The target is the mRNA interferase RelE/StbE from Gammaproteobacteria.

Target sequence: MTYELEFSEKAWKEWQKLGPTLKEQFKKKLQERLVNPHVPADRLSGLGNAYKIKLRTAGYRLVYRVVDEVLVVTVIAVGKRERGSVYQQARKR

Starting binder sequence: QKPFDIDEYFKIVGVVRELLKNKHYDLAEMLKEIAKANHEDTEAFRKALLKLIEIAKKEPNKEVALKEFKKILKLLDQ

Backbone model:
């Protein structure tokens, strides 16, 4: 069972700014998450069914939300890890 | 019966957004509906997309929509 992929407007704009290497790395991980989006180790506390994907060497983060009722993974934030901004942006969205 | 891979998902996201930018709201919604209904069977999706292309040919300002749908077809035919 595979979830549908969506992007919020702001997350899509952030995605478009990524270089091709970062996009390919995130695509590979998202492909796995669309099959199995609930990853307990990456769950963001206090943000419902939201999870992170980390690219360790590049210092980039992606946050997605899962809506099981309609089988949708929605990317809500993408950015470089610094000063907590990616997770702070996801909490506002 | 072959489900979508990540590249098909990303292509459809991009096409939906381009259709909305160009005010093709009904075509964007139809594309989302056929993708949701057929993501587990790309052959079924391809057939539905060909029907959607025939609908799009009847639209004023059809050139953007046809160009975007052909990007999806090209990906499916690789």
């Amino acid at each position: 069972m595979t979830y549908e992929l969506e992007f919020s407007e702001k997350a899509w704009k952030e995605w478009q700014k990524l270089g091709p290497t970062l996009k390919e790395q995130f695509k590979k991980k998202l492909q796995e998450r669309l099959v199995n989006p609930h990853v307990p180790a990456d769950r963001l506390s206090g943000l419902g069914n939201a999870y992170k994907i980390k690219l360790r060497t590049a210092g980039y983060r992606l946050v997605y939300r899962v809506v099981d009722e309609v089988l949708v993974v929605t990317v809500i934030a993408v950015g470089k890890r610094e000063r907590g901004s990616v997770y702070q942006q996801a909490r506002k969205r | 019966q072959k489900p979508f891979d990540i590249d098909e998902y990303f292509k459809i996201v991009g096409v939906v957004r381009e259709l909305l930018k160009n005010k093709h709201y009904d075509l964007a919604e139809m594309l989302k509906e056929i993708a949701k209904a057929n993501h587990e069977d790309t052959e079924a999706f391809r057939k539905a997309l060909l029907k959607l292309i025939e609908i799009a040919k009847k639209e004023p300002n059809k050139e953007v929509a046809l160009k975007e749908f052909k990007k999806i077809l090209k990906l499916l035919d690789q």

All structures and outcomes here come from comparing computed models, and none is measured.

## Trial 1: V13M

Val13, in the binder's first helix, rests against target Trp12. What does V13M do to the starting design?

Prediction: Binding is far weaker, and the binder has no reliable placement on the target. Methionine is hydrophobic like valine, so its length and shape are the likelier problem. The starting design remains the running best.

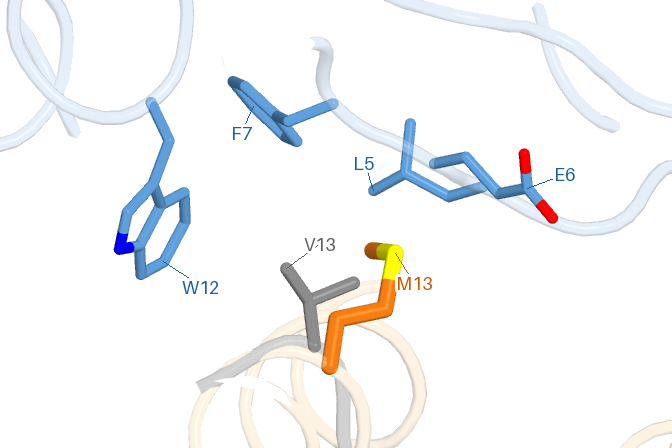
V13M laid onto the earlier pose, with the old side chain in gray, the new one in orange and target Leu5, Glu6, Phe7 and Trp12 in blue. Only one of the repeated predictions is pictured each time, with dashes for its possible hydrogen bonds; a bond that most other predictions lack is treated as absent in the text.

## Trial 2: K36E

Lys36, in the binder's second helix, lies against target Glu4. What happens when K36E reverses its charge?

Prediction: The variant ranks far worse, has no dependable pose and is dropped. A glutamate here would probably be repelled by Glu4 and Glu6, acidic neighbours on a target strand.

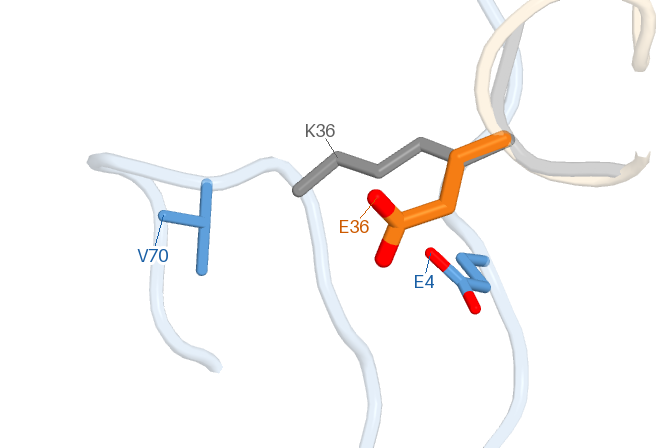
K36E laid onto the earlier pose, beside target Glu4 and Val70.

## Trial 3: R17V

Arg17, in the binder's first helix, forms a salt bridge with target Glu9, touches Trp12 and hydrogen-bonds to the backbone of Phe7. How does R17V compare?

Prediction: The ranking hardly moves, so arginine stays. Val17 keeps only the contact with target Trp12. Elsewhere, binder Val13 reaches target Leu5 and binder Lys32 pairs with target Glu6, while binder Ile6 and Phe10 lose some packing. The gains may offset the losses.

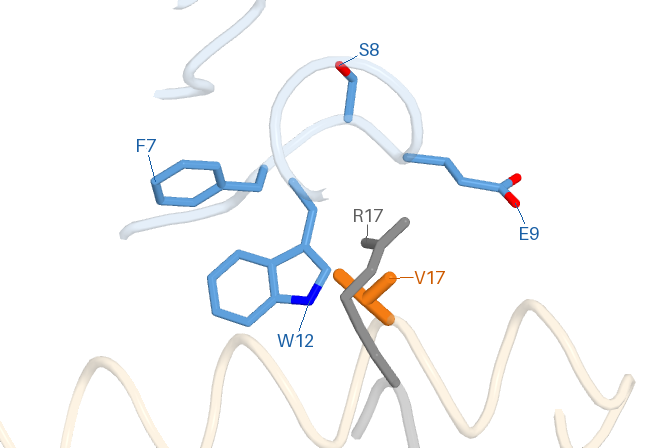
R17V with target Phe7, Ser8, Glu9 and Trp12.

## Trial 4: K36R

Binder Lys36 touches target Glu4. What comes of K36R, which keeps the positive charge but spreads it over a broader group?

Prediction: Binding is essentially unchanged, and the mutation is not kept. Arg36 still lies against target Glu4 and adds salt bridges to Glu4 and Glu6. The contacts do not explain why this brings no gain.

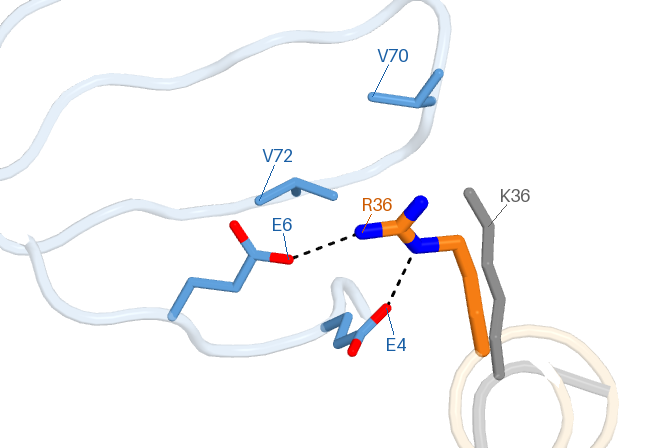
K36R with target Glu4, Glu6, Val70 and Val72.

## Trial 5: R17N

Binder Arg17 reaches target Glu9, Trp12 and the backbone of Phe7. What if R17N puts a short, neutral amide there?

Prediction: This variant ranks better and becomes the running best. Asn17 touches target Trp12 but gives up the salt bridge and the backbone hydrogen bond. Valine keeps the same contact without improving the rank, so these contacts leave asparagine's advantage unexplained.

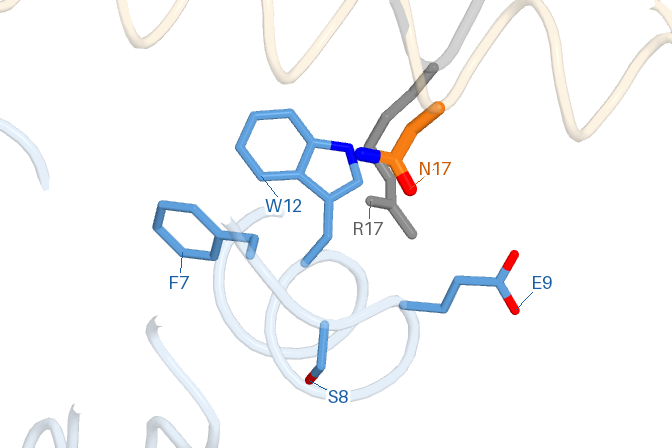
R17N with target Phe7, Ser8, Glu9 and Trp12.

## Trial 6: V13M

With R17N in place, binder Val13 sits against target Phe7 and Trp12. How does V13M fare in this setting?

Prediction: Once more the modelled binding is far weaker, with no trustworthy pose, and valine stays. Shortening binder residue 17, a helical turn away, apparently does not help methionine fit beside these aromatic rings.

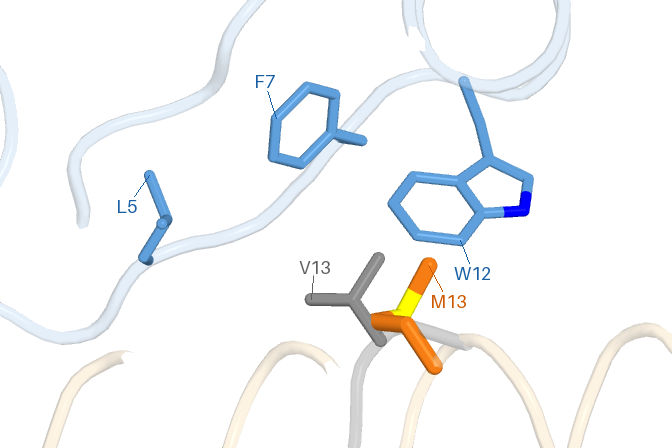
V13M with target Leu5, Phe7 and Trp12.

## Trial 7: E40W

Glu40, in a binder loop, hydrogen-bonds to the backbone of target Thr2. What follows when E40W installs a large aromatic ring?

Prediction: The variant ranks about level with the running best and is set aside. Trp40 only grazes target Glu4 and Leu5, and the binder shifts. Its Phe4 now meets target Glu4, Leu5 and Leu34, while its Tyr9 and Phe10 lose some packing. One arrangement seems to be traded for another of similar worth.

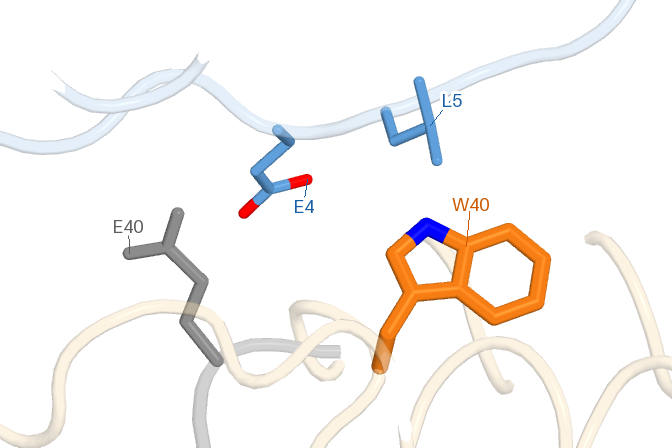
E40W near target Glu4 and Leu5, with the old binder laid onto the new pose.

## Trial 8: K36N

In the running best, binder Lys36 leans on target Val70. What is the effect of K36N?

Prediction: The design ranks far worse and is discarded, as its position on the target becomes uncertain. Asparagine is shorter and uncharged. Together with K36E, this suggests that the site needs reach, positive charge or both, and that simply avoiding an acid is insufficient.

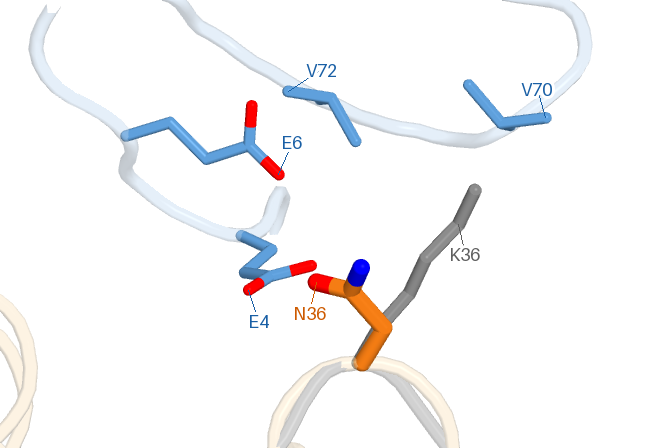
K36N laid onto the earlier pose, beside target Glu4, Glu6, Val70 and Val72.

## Trial 9: V13E

Binder Val13 contacts target Phe7 and Trp12. What does an acidic side chain do there, in V13E?

Prediction: Much weaker binding is expected, and no clear pose emerges. The carboxylate would probably have to shed water against a nonpolar surface, and glutamate is also longer than valine. The running best stands.

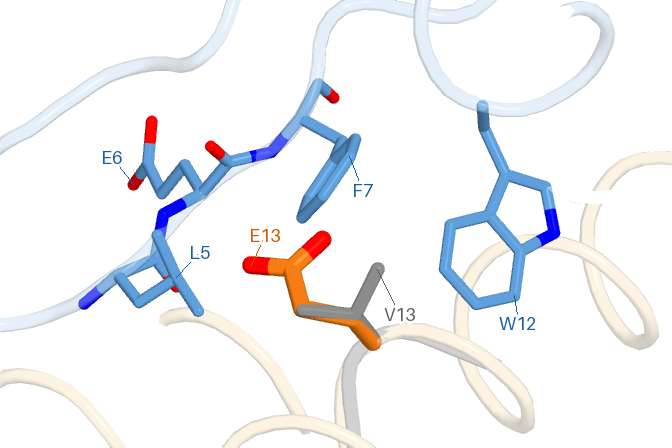
V13E laid onto the earlier pose, beside target Leu5, Glu6, Phe7 and Trp12.

## Trial 10: V13H

How does the design respond if V13H replaces the same binder valine, against target Phe7 and Trp12, with a polar ring?

Prediction: It ranks worse, so valine is retained. His13 still touches both aromatic residues and binder Ile6 gains target Leu5, but binder Asn17 loses target Trp12. The ring seems to be accommodated at some cost to the packing around it.

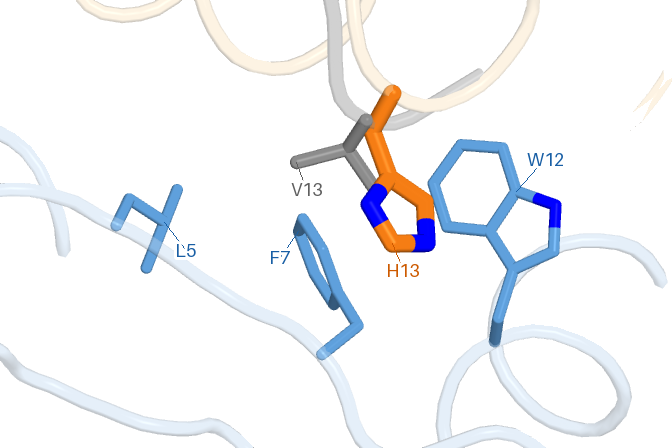
V13H with target Leu5, Phe7 and Trp12.

## Trial 11: F10Y

Phe10, in the binder's first helix, nestles among target Leu5, Phe7, Trp12, Trp15, Lys27 and Leu30. What difference does the added hydroxyl of F10Y make?

Prediction: Computed binding is far weaker, the complex cannot be modelled with confidence, and the mutation is rejected. This largely hydrophobic pocket probably offers the hydroxyl too little room or no hydrogen-bonding partner.

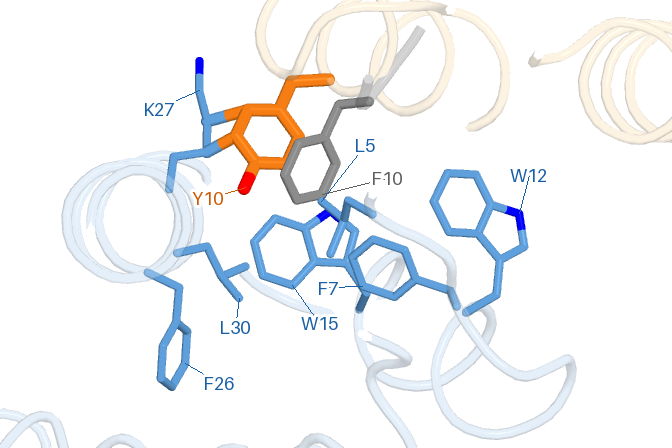
F10Y with target Leu5, Phe7, Trp12, Trp15, Phe26, Lys27 and Leu30.

## Trial 12: K36R

Binder Lys36 rests on target Val70 in the design carrying R17N. What does K36R do on this background?

Prediction: It ranks far better, making R17N+K36R the running best. Arg36 lies against target Glu4 and Val72 and forms a salt bridge with Glu6. Binder His39 gains a hydrogen bond to target Thr2 and contact with Glu4, and binder Leu20 reaches target Glu9, although binder Ile6 leaves target Leu30.

Arginine may help seat the second helix and the adjoining loop along the acidic strand. The same mutation is neutral in trial 4, so its predicted benefit depends on R17N.

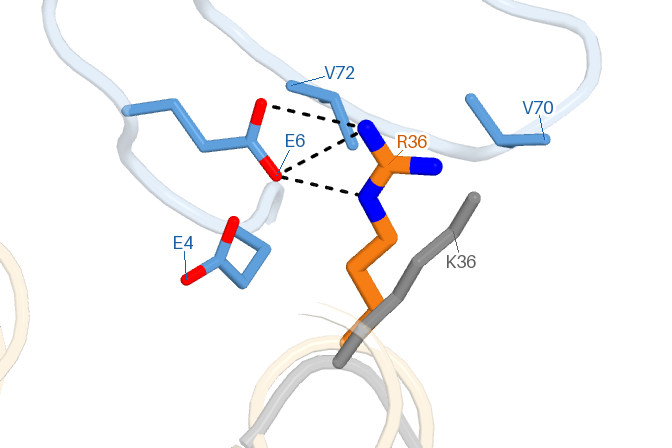
K36R with target Glu4, Glu6, Val70 and Val72.

## Trial 13: K21F

Lys21, in the binder's first helix, makes no consistent contact with the target. What happens with K21F?

Prediction: Binding comes out weaker, and lysine stays. Phe21 meets target Glu9 and Trp12, but the binder moves. Among other changes, its Phe10 loses target Phe7, its Tyr9 switches a backbone hydrogen bond from target Tyr3 to Leu5, and its Asp7 approaches the like-charged target Glu24. These disturbances may outweigh the additions, which include a hydrogen bond from binder Glu18 to target Trp12.

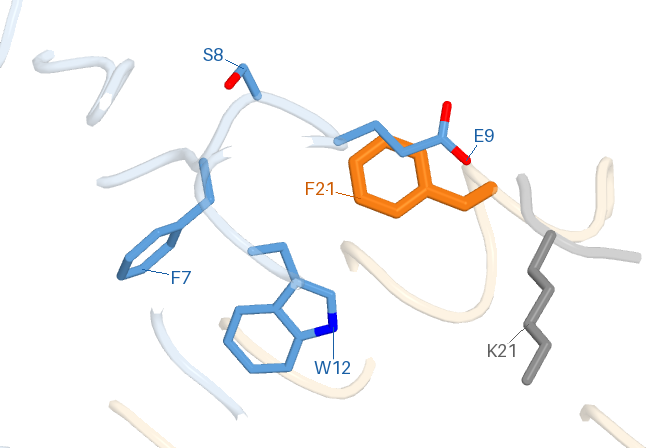
K21F with target Phe7, Ser8, Glu9 and Trp12.

## Trial 14: V13F

Binder Val13 now touches target Leu5, Phe7 and Trp12. How does V13F, with its nonpolar ring, compare?

Prediction: The variant ranks far worse and is not carried forward. Phe13 keeps target Phe7 and Trp12 but loses Leu5. Binder Arg36 adds a salt bridge to target Glu4 yet leaves Val72, binder Leu20 parts from target Glu9, and binder His39 loses a hydrogen bond to target Thr2. The extra bulk plausibly unsettles the fit well beyond its own site.

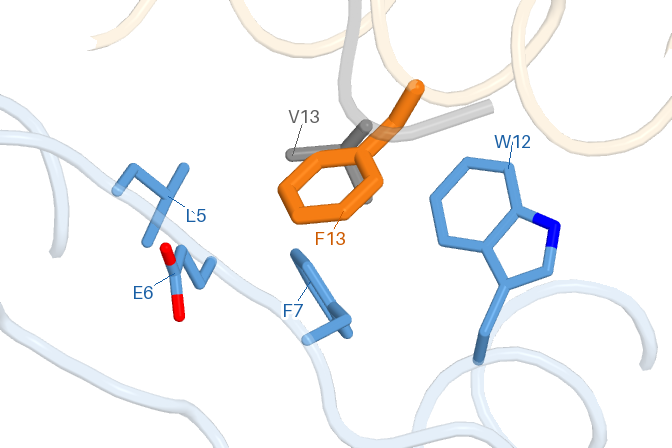
V13F with target Leu5, Glu6, Phe7 and Trp12.

## Trial 15: I12V

Ile12, in the binder's first helix, has no lasting contact with the target. What results when I12V trims it by one carbon?

Prediction: Modelled binding is stronger, and I12V+R17N+K36R becomes the running best. Val12 has no regular target partner either, but binder Tyr9 gains a hydrogen bond to target Thr2. The effect may be indirect, perhaps through a small adjustment in how the helix sits within the binder.

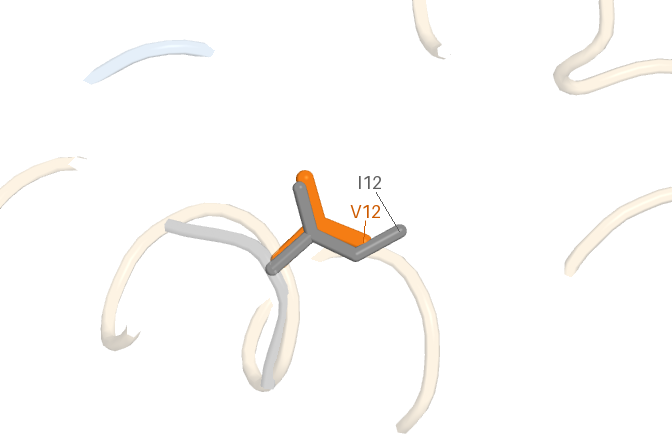
I12V, with no target residue close enough to be drawn.

## Trial 16: F10H

Binder Phe10 occupies the pocket formed by target Leu5, Phe7, Trp12, Trp15, Lys27 and Leu30. What does the smaller ring of F10H do there?

Prediction: The design ranks far worse, lacks a credible pose and is dropped. Histidine would fill less of the pocket and bury polar nitrogens. Since tyrosine also fares badly, the pocket appears to prefer a wholly nonpolar ring.

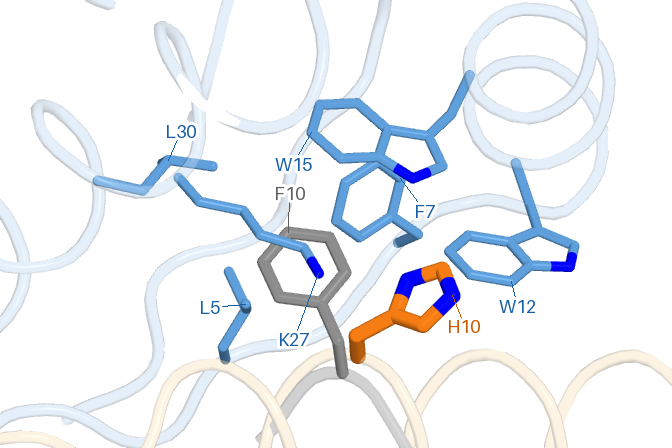
F10H laid onto the earlier pose, among target Leu5, Phe7, Trp12, Trp15, Lys27 and Leu30.

## Trial 17: V13L

Binder Val13 fits against target Leu5, Phe7 and Trp12. What about V13L, which stays aliphatic and adds one carbon?

Prediction: Binding is computed to be far weaker, so the running best holds. Leu13 touches the same residues and binder Ile6 regains target Leu30. However, binder Tyr9 loses its hydrogen bond to target Thr2, and binder Leu20 and Ala35 separate from target Glu9 and Glu4, respectively. Valine's compact shape, branched close to the backbone, seems to matter beyond hydrophobicity alone.

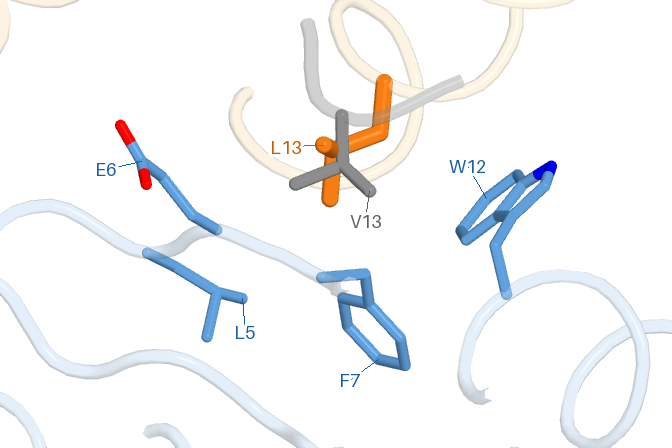
V13L with target Leu5, Glu6, Phe7 and Trp12.

## Trial 18: V13N

Asparagine is close in size to binder Val13, which contacts target Leu5, Phe7 and Trp12. Where does V13N rank?

Prediction: It ranks far worse, with no well-defined binding position, and valine remains. The amide is polar and differently shaped, so it probably matches this hydrophobic patch poorly despite its modest size.

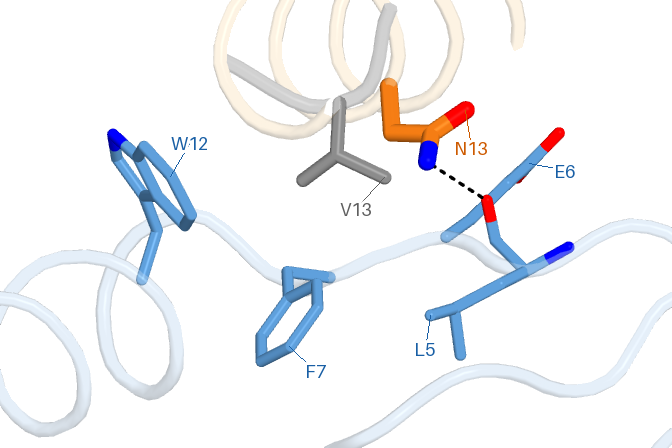
V13N with target Leu5, Glu6, Phe7 and Trp12.

## Trial 19: E40Q

Binder Glu40 now touches target Met1 and hydrogen-bonds to both the backbone and the side chain of Thr2. What changes when E40Q removes its charge?

Prediction: Binding is about the same, and glutamate is kept. Gln40 only brushes target Met1 and Thr2, and binder Tyr9 and His39 each lose a hydrogen bond to that threonine. These bonds at the target's N-terminus may therefore count for little, which also cautions against crediting the gain from I12V to Tyr9's bond.

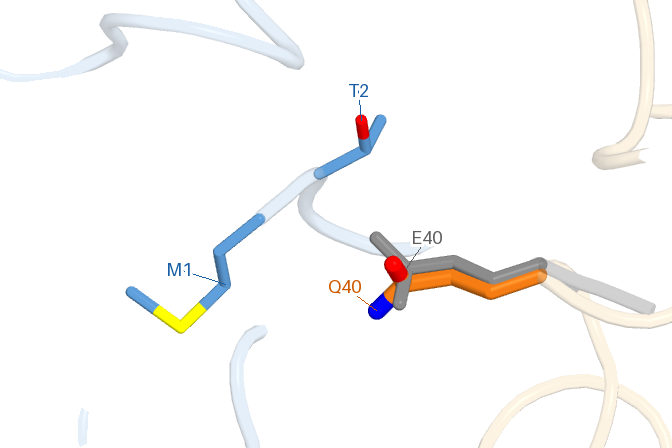
E40Q with target Met1 and Thr2.

## Which design ranks highest?

The overall best carries I12V+R17N+K36R. It ranks far better than the start, and its interface is predicted with confidence.

Final binder sequence: QKPFDIDEYFKVVGVVNELLKNKHYDLAEMLKEIARANHEDTEAFRKALLKLIEIAKKEPNKEVALKEFKKILKLLDQ

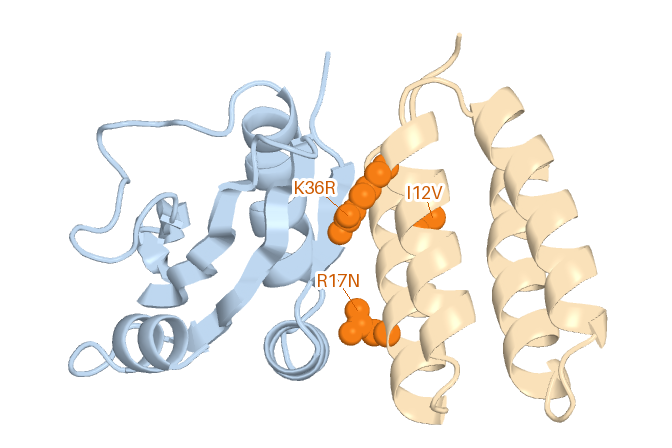
The whole final complex, with the target in pale blue, the binder in pale orange and the side chains changed by I12V+R17N+K36R as orange spheres.

## What does this target want from a binder?

The predictions favor a closely fitted hydrophobic centre on the binder's first helix. Position 10 does best as phenylalanine, in the pocket lined by target Leu5, Phe7, Trp12, Trp15, Lys27 and Leu30. Position 13 does best as valine, with every larger or more polar replacement tried ranking below it. Binder Ile6 and Tyr9 extend the packing and binder Asp7 pairs with target Lys27, though no trial tests these positions.

On the second helix, the models prefer a long, positive side chain at position 36, facing target Glu4 and Glu6. Arginine outranks lysine there once binder position 17 is asparagine, so a neutral mutation can be worth retesting after another change. Valine is preferred to isoleucine at binder position 12, apparently for indirect reasons. In the binder's loop, His39 and Glu40 meet the target's N-terminus, and position 40 accepts glutamine or tryptophan with little effect.

The predictions argue against polar rings at binder position 10, extra bulk or polarity at 13, and an acidic or short neutral residue at 36. They also disfavor phenylalanine at 21, where the added contacts come with a shift of the whole binder.